# Designing a minibinder against endoribonuclease YbeY

This site on YbeY, an endoribonuclease from Gammaproteobacteria, confronts a binder with mixed chemistry. Aromatic side chains lie among acidic ones, beside a strand with available backbone groups and a cluster of histidines. A partner has to cover the greasy surfaces while leaving the polar groups satisfied.

Target sequence: MIHTNKTIAHRCSFLRAPTLNPESLSAIHIDIQITSKAKSIPSQKTLKKWIQTALTIHRIRSADIGIQIISTPKMAELNQHYRKNSGPTNVLTFIYEEGKNLAGDVVLCPLVIQQEAKQFNLRPIERFAHIVVHGCLHLMGFDHELNATEAERMEKAEIKVLKKLGYKNPYNEMP

Starting 73-residue minibinder: MSAIERLRRLAENPEPSDPLAFLSRAHRLIRAHEEAVAEGRPTADLERKAEKLVEMIEANRRGEPVPGLRVLS

Modelled complex:
């Protein structure tokens, strides 16, 4: 009788269930979709590293995040539709759920980001990292548009993540 | 019809006006629901999220303000 539960456990798949699977134990899900044909888009590994570092520093333990890298015309459509602005932008963050269980999409336009890097005399990878971290912080509830205090708070949070990733403070190099 | 089944039907019948962000989110929610069912985990939170996304997609298709969505840049 002592070994009956042990035998049942070996025959039932629910005892080796997702609680032992590292991916099932992770509450962090990051999906990446790249539809832009732009050159020099950061790798999926790099994008995930940036997002995971931001989440770890801010102690986020549950998130469902989509990263979408899209064409300039598609970004212009989204920007017009959701922000009522003409033309493309570098990033749009779609926030579905905030707090302990984050859910959202960070939608990036690589050509705008690359143009900004050139305009600001930055390496493209530096500008990408900043914009991706910026979008991720929006999912966490940072909002630079509320007031100057919140803008400073968001800037400091960005600098902290970027420094951990090995990037310089982007605000010291802004024109 | 459950919110997840409604969401699946919307994702299987996309319209040109549907943003990739909404469709991508729909596929993630549907997959998470399938995994939860297979593992015997509660699905109520996933059904709530699906219902919210259905409302967003449907409002967007009607050209109406999208409820509960925040979009920042």
């Amino acid at each position: 009788m002592i070994h009956t539960n042990k035998t049942i456990a070996h025959r039932c798949s629910f005892l080796r269930a997702p609680t032992l699977n590292p991916e099932s134990l992770s509450a962090i899900h990051i999906d990446i979709q790249i539809t832009s044909k732009a050159k020099s888009i950061p790798s999926q590994k790099t994008l995930k590293k940036w997002i995971q570092t931001a989440l770890t520093i801010h102690r986020i333990r549950s998130a469902d995040i989509g990263i979408q890298i899209i064409s300039t015309p598609k970004m212009a459509e989204l920007n017009q539709h959701y922000r009522k602005n003409s033309g493309p932008t570098n990033v749009l963050t779609f926030i579905y759920e905030e707090g302990k269980n984050l859910a959202g999409d960070v939608v990036l336009c690589p050509l705008v980001i690359q143009q900004e890097a050139k305009q600001f005399n930055l390496r493209p990878i530096e500008r990408f990292a900043h914009i991706v971290v910026h979008g991720c912080l929006h999912l966490m509830g940072f909002d630079h548009e509320l007031n100057a205090t919140e803008a400073e708070r968001m800037e400091k949070a960005e600098i902290k993540v970027l420094k951990k990733l090995g990037y310089k403070n982007p605000y010291n190099e802004m024109p | 019809m459950s919110a997840i089944e409604r969401l699946r039907r919307l994702a299987e019948n996309p319209e040109p006006s549907d943003p990739l962000a909404f469709l991508s989110r729909a596929h993630r929610l549907i997959r998470a629901h399938e995994e939860a069912v297979a593992e015997g985990r509660p699905t109520a939170d996933l059904e709530r999220k699906a219902e919210k996304l259905v409302e967003m997609i449907e409002a967007n298709r009607r050209g109406e303000p999208v409820p509960g969505l925040r979009v920042l840049s």

Every structure and effect on binding described here comes from computation, not experiment.

In the starting model, the binder's second helix lies against the target's Tyr82, Phe94 and Tyr96 and reaches its Asp64 and Asp105. The third helix meets the target's Glu97, and the tail pairs with the target strand carrying Thr93 and Ile95. Each step modifies the best design so far.

## The second helix and the aromatic patch

The first step puts tryptophan in place of Phe22, which rests on the target's Tyr82, Phe94 and Tyr96, and arginine in place of Lys49, which forms a salt bridge with its Glu97. The likely effect is that binding gets neither stronger nor weaker, and neither substitution is kept. In a shifted pose, Trp22 retains only Tyr96 but adds a hydrogen bond to it, while Arg49 merely grazes the target. The new bond may offset some lost contact.

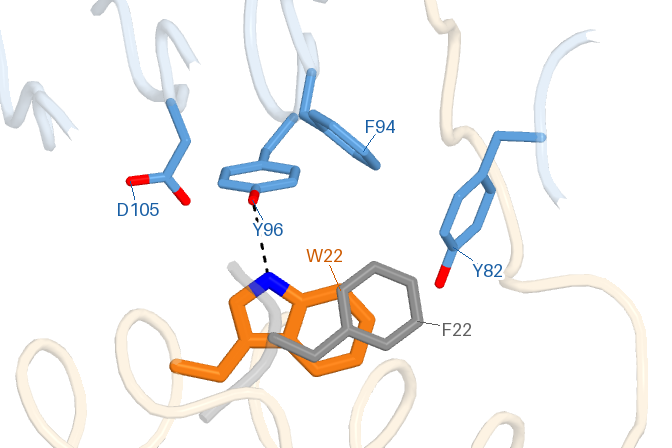
Tryptophan in place of Phe22, with the old side chain gray, the new one orange, and target residues including Tyr82, Phe94 and Tyr96 blue. These views use one predicted model apiece and draw its polar contacts as dashes; the text counts only contacts that most of the models share.

Next come arginine in place of Ala21, which sits against the target's Phe94 and Asp105, and isoleucine in place of Arg70, which pairs with its Ile95 and forms salt bridges with its Glu98 and Asp143. Where these substitutions are made, predicted affinity slips, so both are dropped. Ile70 preserves the strand pairing but cannot form salt bridges, and Arg21 loses Phe94 and a backbone hydrogen bond to the target's Tyr96. Either change could be responsible.

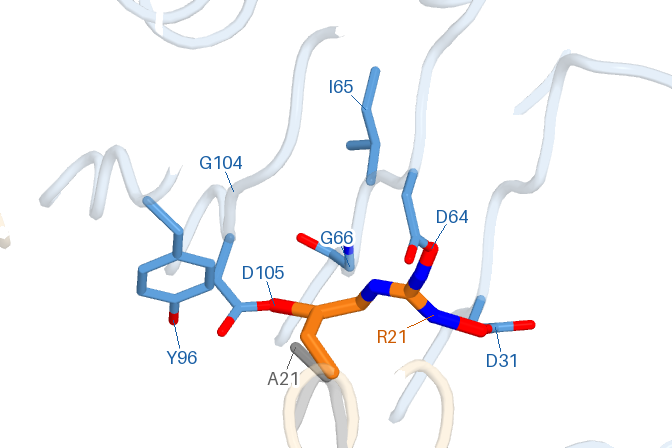
Arginine in place of Ala21 near the target's Asp64, Tyr96 and Asp105, with the old binder laid onto the new pose.

Arginine in place of Ala21 is then tried alone, at the same spot against the target's Phe94 and Asp105. It appears to impair modelled binding and is set aside. Although Arg21 forms a salt bridge with Asp105, the binder shifts, and the position again loses the target's Phe94 and Tyr96. A long side chain probably prevents the helix from sitting close.

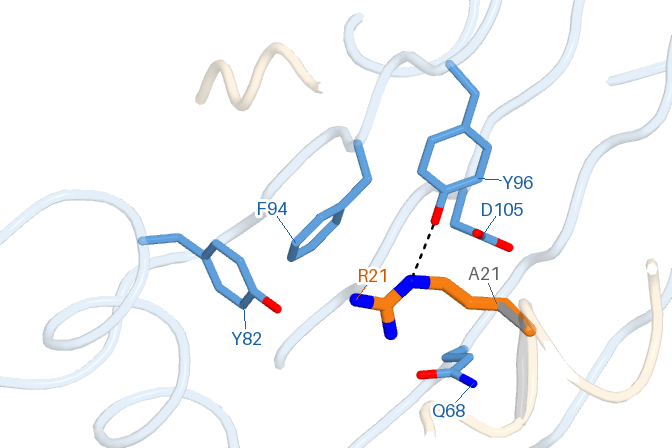
Arginine in place of Ala21 near the target's Phe94, Tyr96 and Asp105, with the old binder overlaid on the new pose.

Leucine in place of Pro19, a loop residue touching the target's Leu78 and Tyr82, comes with aspartate in place of Ser73, whose backbone hydrogen-bonds to the target's His134, His138 and His144. The pair is expected to leave affinity intact and is not adopted. Leu19 moves onto the target's Phe94. Asp73 gains a salt bridge with the target's Arg83 but also approaches its Glu145, so attraction and repulsion may cancel.

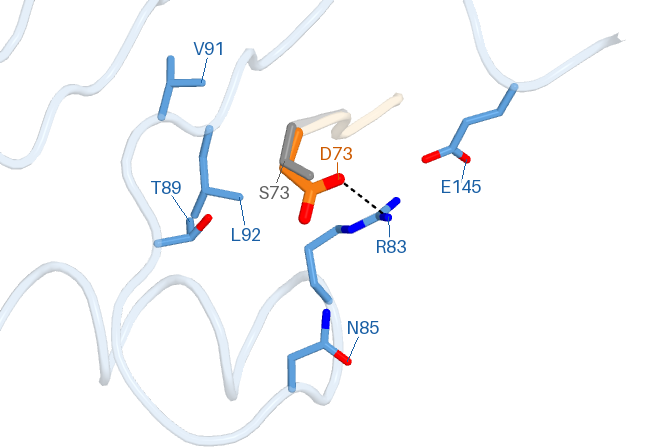
Aspartate in place of Ser73, among the target's Arg83, Thr89, Val91 and Glu145.

Glycine in place of Ala21 removes the methyl group facing the target's Phe94 and Asp105. Predicted binding is about as strong as before, and alanine stays. Gly21 gives up the packing, but its backbone hydrogen-bonds to Asp105. Being small seems to matter more here than the methyl contact itself.

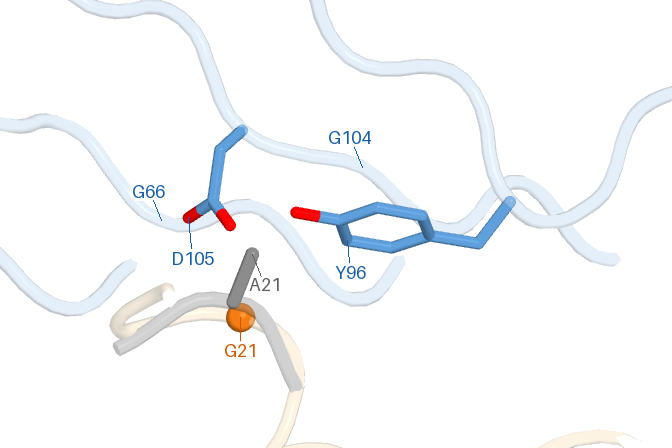
Glycine in place of Ala21 near the target's Gly66, Gly104 and Asp105, with the old binder laid onto the new pose.

## The tail and the neighbouring helix face

This step puts alanine in place of both Leu69 and Leu72. Leu69 covers the target's Tyr82, Phe94 and Tyr96, while Leu72 lies against its Ile95, His138 and Asp143. With these substitutions, computed affinity climbs sharply, and this becomes the best design so far.

Ala69 touches only Tyr96, and Ala72 keeps His138 and the backbone pairing with the target's Thr93. The binder resettles, bringing its Leu20 onto the target's Asp31 and Gly66. The contacts do not readily explain so large a gain. Relief of crowding is possible, but this step cannot separate the two substitutions.

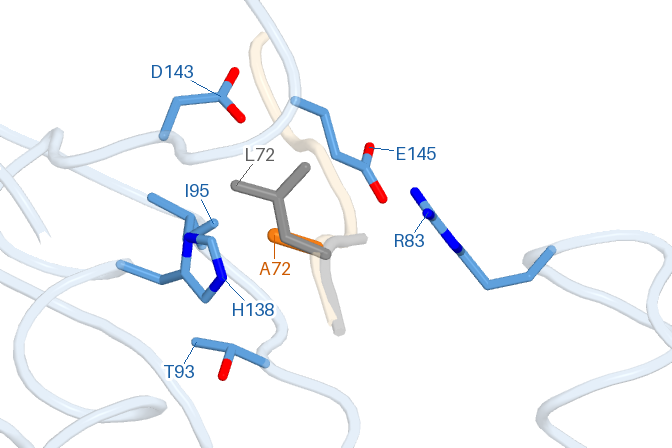
Alanine in place of Leu72, beside the target's Thr93, Ile95, His138 and Asp143.

Glutamine in place of Ala21, which now nestles against the target's Asp64, Ala103 and Gly104, is paired with phenylalanine in place of Ala69, which touches its Tyr96. The combination appears to impair binding in the model and is discarded. Gln21 hydrogen-bonds to the target's Gln68 and Asp105, and Phe69 spans the aromatic patch, yet the pose moves and the binder's Leu20 loses its new contacts. Bulk at position 21 may again be costly, though the added ring could contribute.

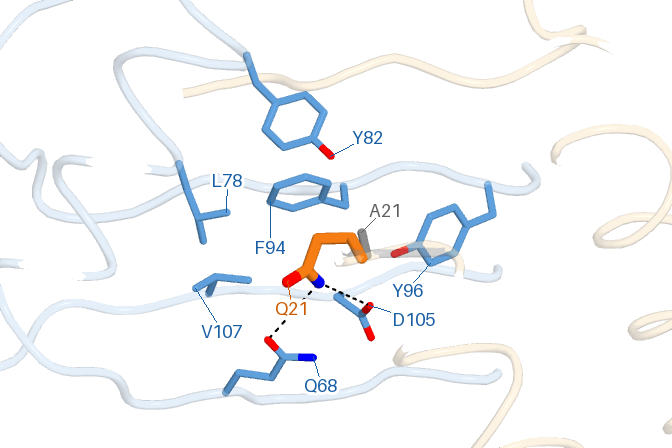
Glutamine in place of Ala21 near the target's Gln68, Phe94 and Asp105, with the old binder overlaid on the new pose.

The next step puts tyrosine in place of Arg25, which forms salt bridges with the target's Asp64 and Glu97, and threonine in place of Ser73, whose backbone bonds to its His134. Together they are expected to raise affinity, and both are carried forward. Tyr25 lies against the target's Tyr96 and Ala103, and Thr73 adds contact with its Arg83. As the pose adjusts, the binder's Ala21 regains its backbone bond to Tyr96. Added packing may outweigh salt bridges that compete with water, although neither substitution is tested alone.

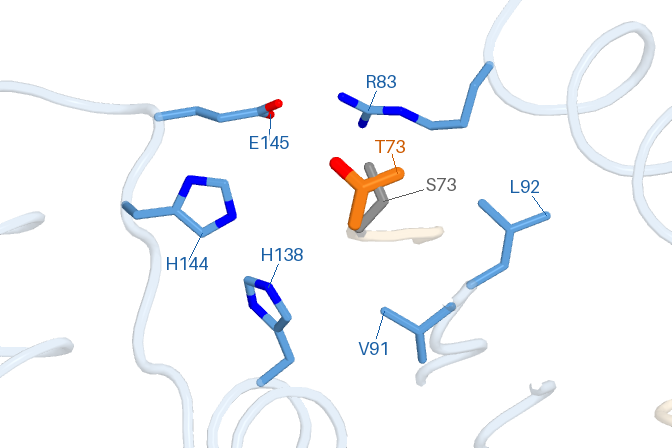
Threonine in place of Ser73, near the target's Arg83, Val91, His138 and His144.

## The helix against the polar side of the sheet

Glutamate goes in place of Ser24, whose hydroxyl hydrogen-bonds to the target's Gln68. The predicted effect is that binding gets far weaker, so serine stays. The variant cannot be placed reliably on the target, leaving no contacts to interpret. A longer, negative side chain plausibly fits badly near the target's Asp31 and Asp105.

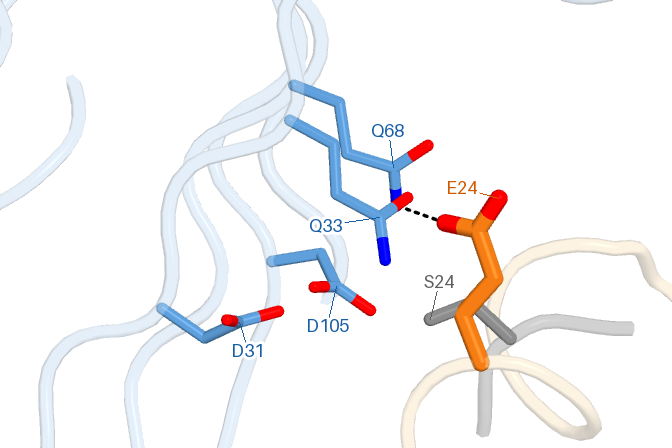
Glutamate in place of Ser24, with the target's Asp31, Gln33, Gln68 and Asp105.

Alanine in place of Leu20 shortens a side chain that now only brushes the target's Thr35, Gln68 and Ile70. Modelled affinity is preserved, and the substitution is not taken up. Ala20 has no consistent partner, suggesting that the leucine contributes little in this pose.

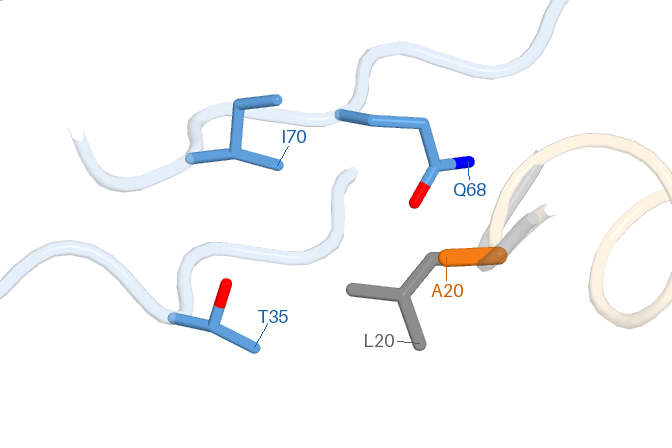
Alanine in place of Leu20, near the target's Thr35, Gln68 and Ile70.

Histidine in place of Ala21, which is back against the target's Phe94 and Asp105, accompanies leucine in place of Met56, which reaches its Tyr96 from the third helix. The pair appears to impair computed binding severely and is rejected. His21 touches the target's Gln68 but loses the backbone bond to Tyr96, Leu56 scarcely reaches that tyrosine, and the binder's Phe22 comes off Phe94. Crowding at position 21 and poorer reach at 56 could both contribute.

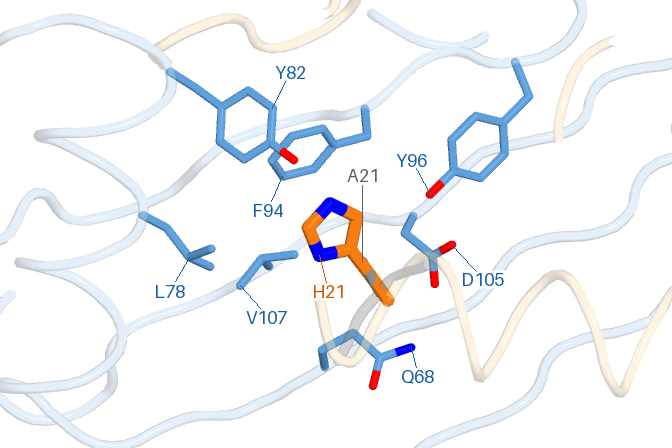
Histidine in place of Ala21, among the target's Gln68, Phe94, Tyr96 and Asp105.

Aspartate in place of Ser24, the partner of the target's Gln68, is combined with tyrosine in place of Arg28, which forms salt bridges with the target's Asp64 and Asp105. These substitutions are expected to lower affinity greatly, and neither is kept. No trustworthy pose emerges. Adding negative charge while removing positive charge probably suits this acidic surface poorly, consistent with the result for glutamate at position 24.

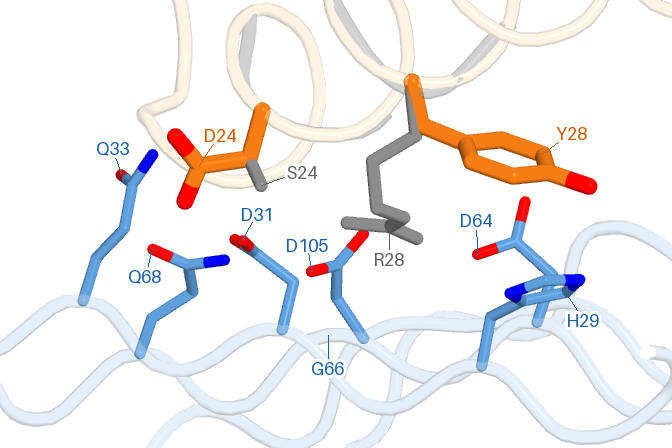
Aspartate in place of Ser24 and tyrosine in place of Arg28, laid onto the earlier design's pose near the target's Asp31, Asp64, Gln68 and Asp105.

## From the histidine cluster to the aromatic patch

This step puts alanine in place of Val66, a loop residue skimming the target's Tyr82, and asparagine in place of Thr73, which contacts its Arg83 and His134. Binding is predicted to get neither stronger nor weaker, so the best design so far stands. Ala66 makes no lasting contact. Asn73 hydrogen-bonds to the target's Thr89, Val91 and histidine cluster, while the binder's Val71 loses its packing against Arg83. The extra bonds may simply replace bonds to water.

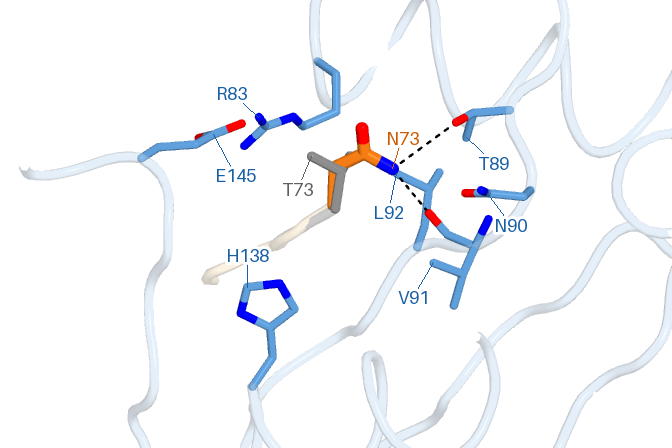
Asparagine in place of Thr73, beside the target's Arg83, Thr89, Val91 and His138.

Arginine in place of Pro19, which touches the target's Tyr82, comes with valine in place of Phe22, which spans its Tyr82, Phe94 and Tyr96. Where both are made, predicted affinity falls steeply, and they are dropped. Arg19 lies across Phe94 and Tyr96, and Val22 reaches only Tyr96. The pose shifts, and the binder's Ala21 and Ser24 lose their hydrogen bonds to the target. Removing both a rigid proline and a broad ring may unseat the helix.

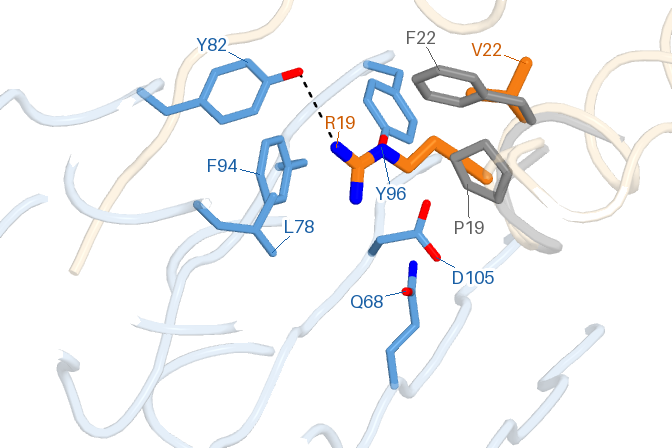
Arginine in place of Pro19 and valine in place of Phe22 near the target's Tyr82, Phe94 and Tyr96, with the old binder laid onto the new pose.

Histidine in place of Phe22, on that same aromatic patch, is tried with glycine in place of Val71, which fits among the target's Tyr82, Arg83, Leu92 and Phe94. The pair appears to weaken modelled binding and is not retained. His22 keeps only the target's Tyr96, Gly71 makes little contact, and the strand pairing slips, with the binder's Arg70 moving from the target's Ile95 to its Thr93. Valine probably helps hold the strand in register, though the more polar ring at position 22 may share the blame.

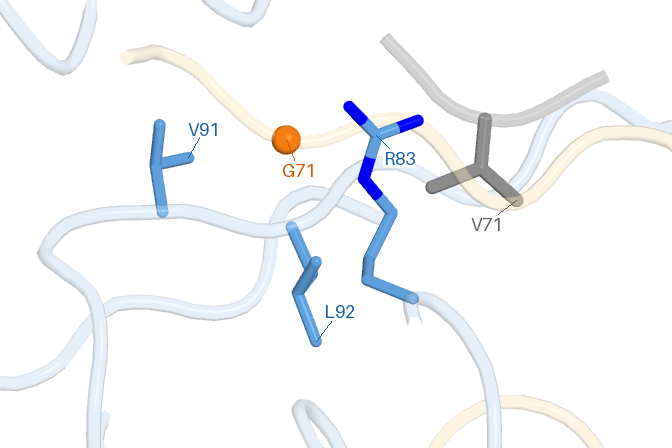
Glycine in place of Val71 near the target's Arg83, Val91 and Leu92, with the old binder overlaid on the new pose.

Leucine in place of Ala69, which by now has no stable contact with the target, restores the starting residue. This substitution is expected to raise affinity, and it is kept. Leu69 again covers the target's Tyr82, Phe94 and Tyr96, probably burying surface that alanine leaves open. This suggests that the earlier gain from the paired alanines comes from position 72, although the binder has changed elsewhere in between.

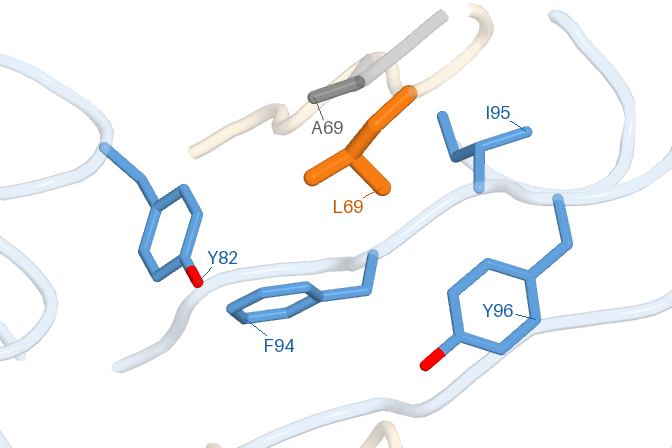
Leucine in place of Ala69, with the target's Tyr82, Phe94, Ile95 and Tyr96.

## The interface as a whole

The best design overall carries tyrosine in place of Arg25, alanine in place of Leu72 and threonine in place of Ser73. Its predicted binding is far better than that of the starting design, and its interface is modelled with confidence.

Its sequence: MSAIERLRRLAENPEPSDPLAFLSYAHRLIRAHEEAVAEGRPTADLERKAEKLVEMIEANRRGEPVPGLRVAT

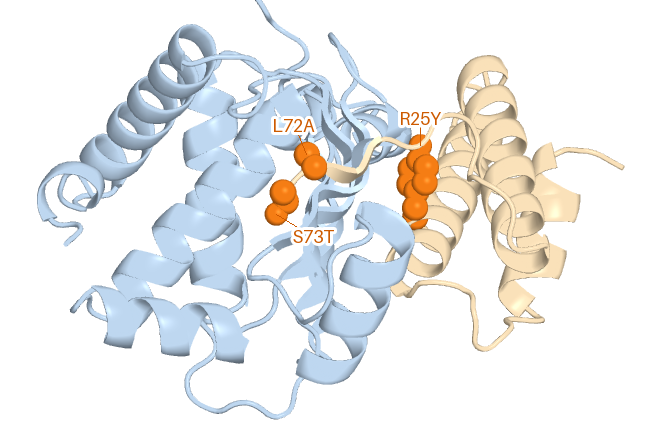
The whole final complex, with the target pale blue, the binder pale orange and the side chains that differ from the start as orange spheres.

The predictions favor hydrophobic cover over the target's Tyr82, Phe94 and Tyr96, supplied by the binder's Phe22, Tyr25, Met56, Leu69 and Val71. Among these, only the benefit of Leu69 is shown in isolation. They also favor a tail whose backbone pairs with the target's Ile95 and Thr93 through Arg70 and Ala72, probably best with a small side chain at 72. Binder position 73 accepts several polar residues, and position 20 tolerates trimming.

On the second helix, the favored arrangement is a very small residue at 21, serine at 24 facing the target's Gln68, and arginine at 28 meeting its Asp64 and Asp105. The predictions argue against bulk at 21 and negative charge at 24 and, on the weaker evidence of paired substitutions, against shrinking the binder's Phe22 or Val71. An extra salt bridge or hydrogen bond seems to be worth less here than a closely seated helix and a strand held in register.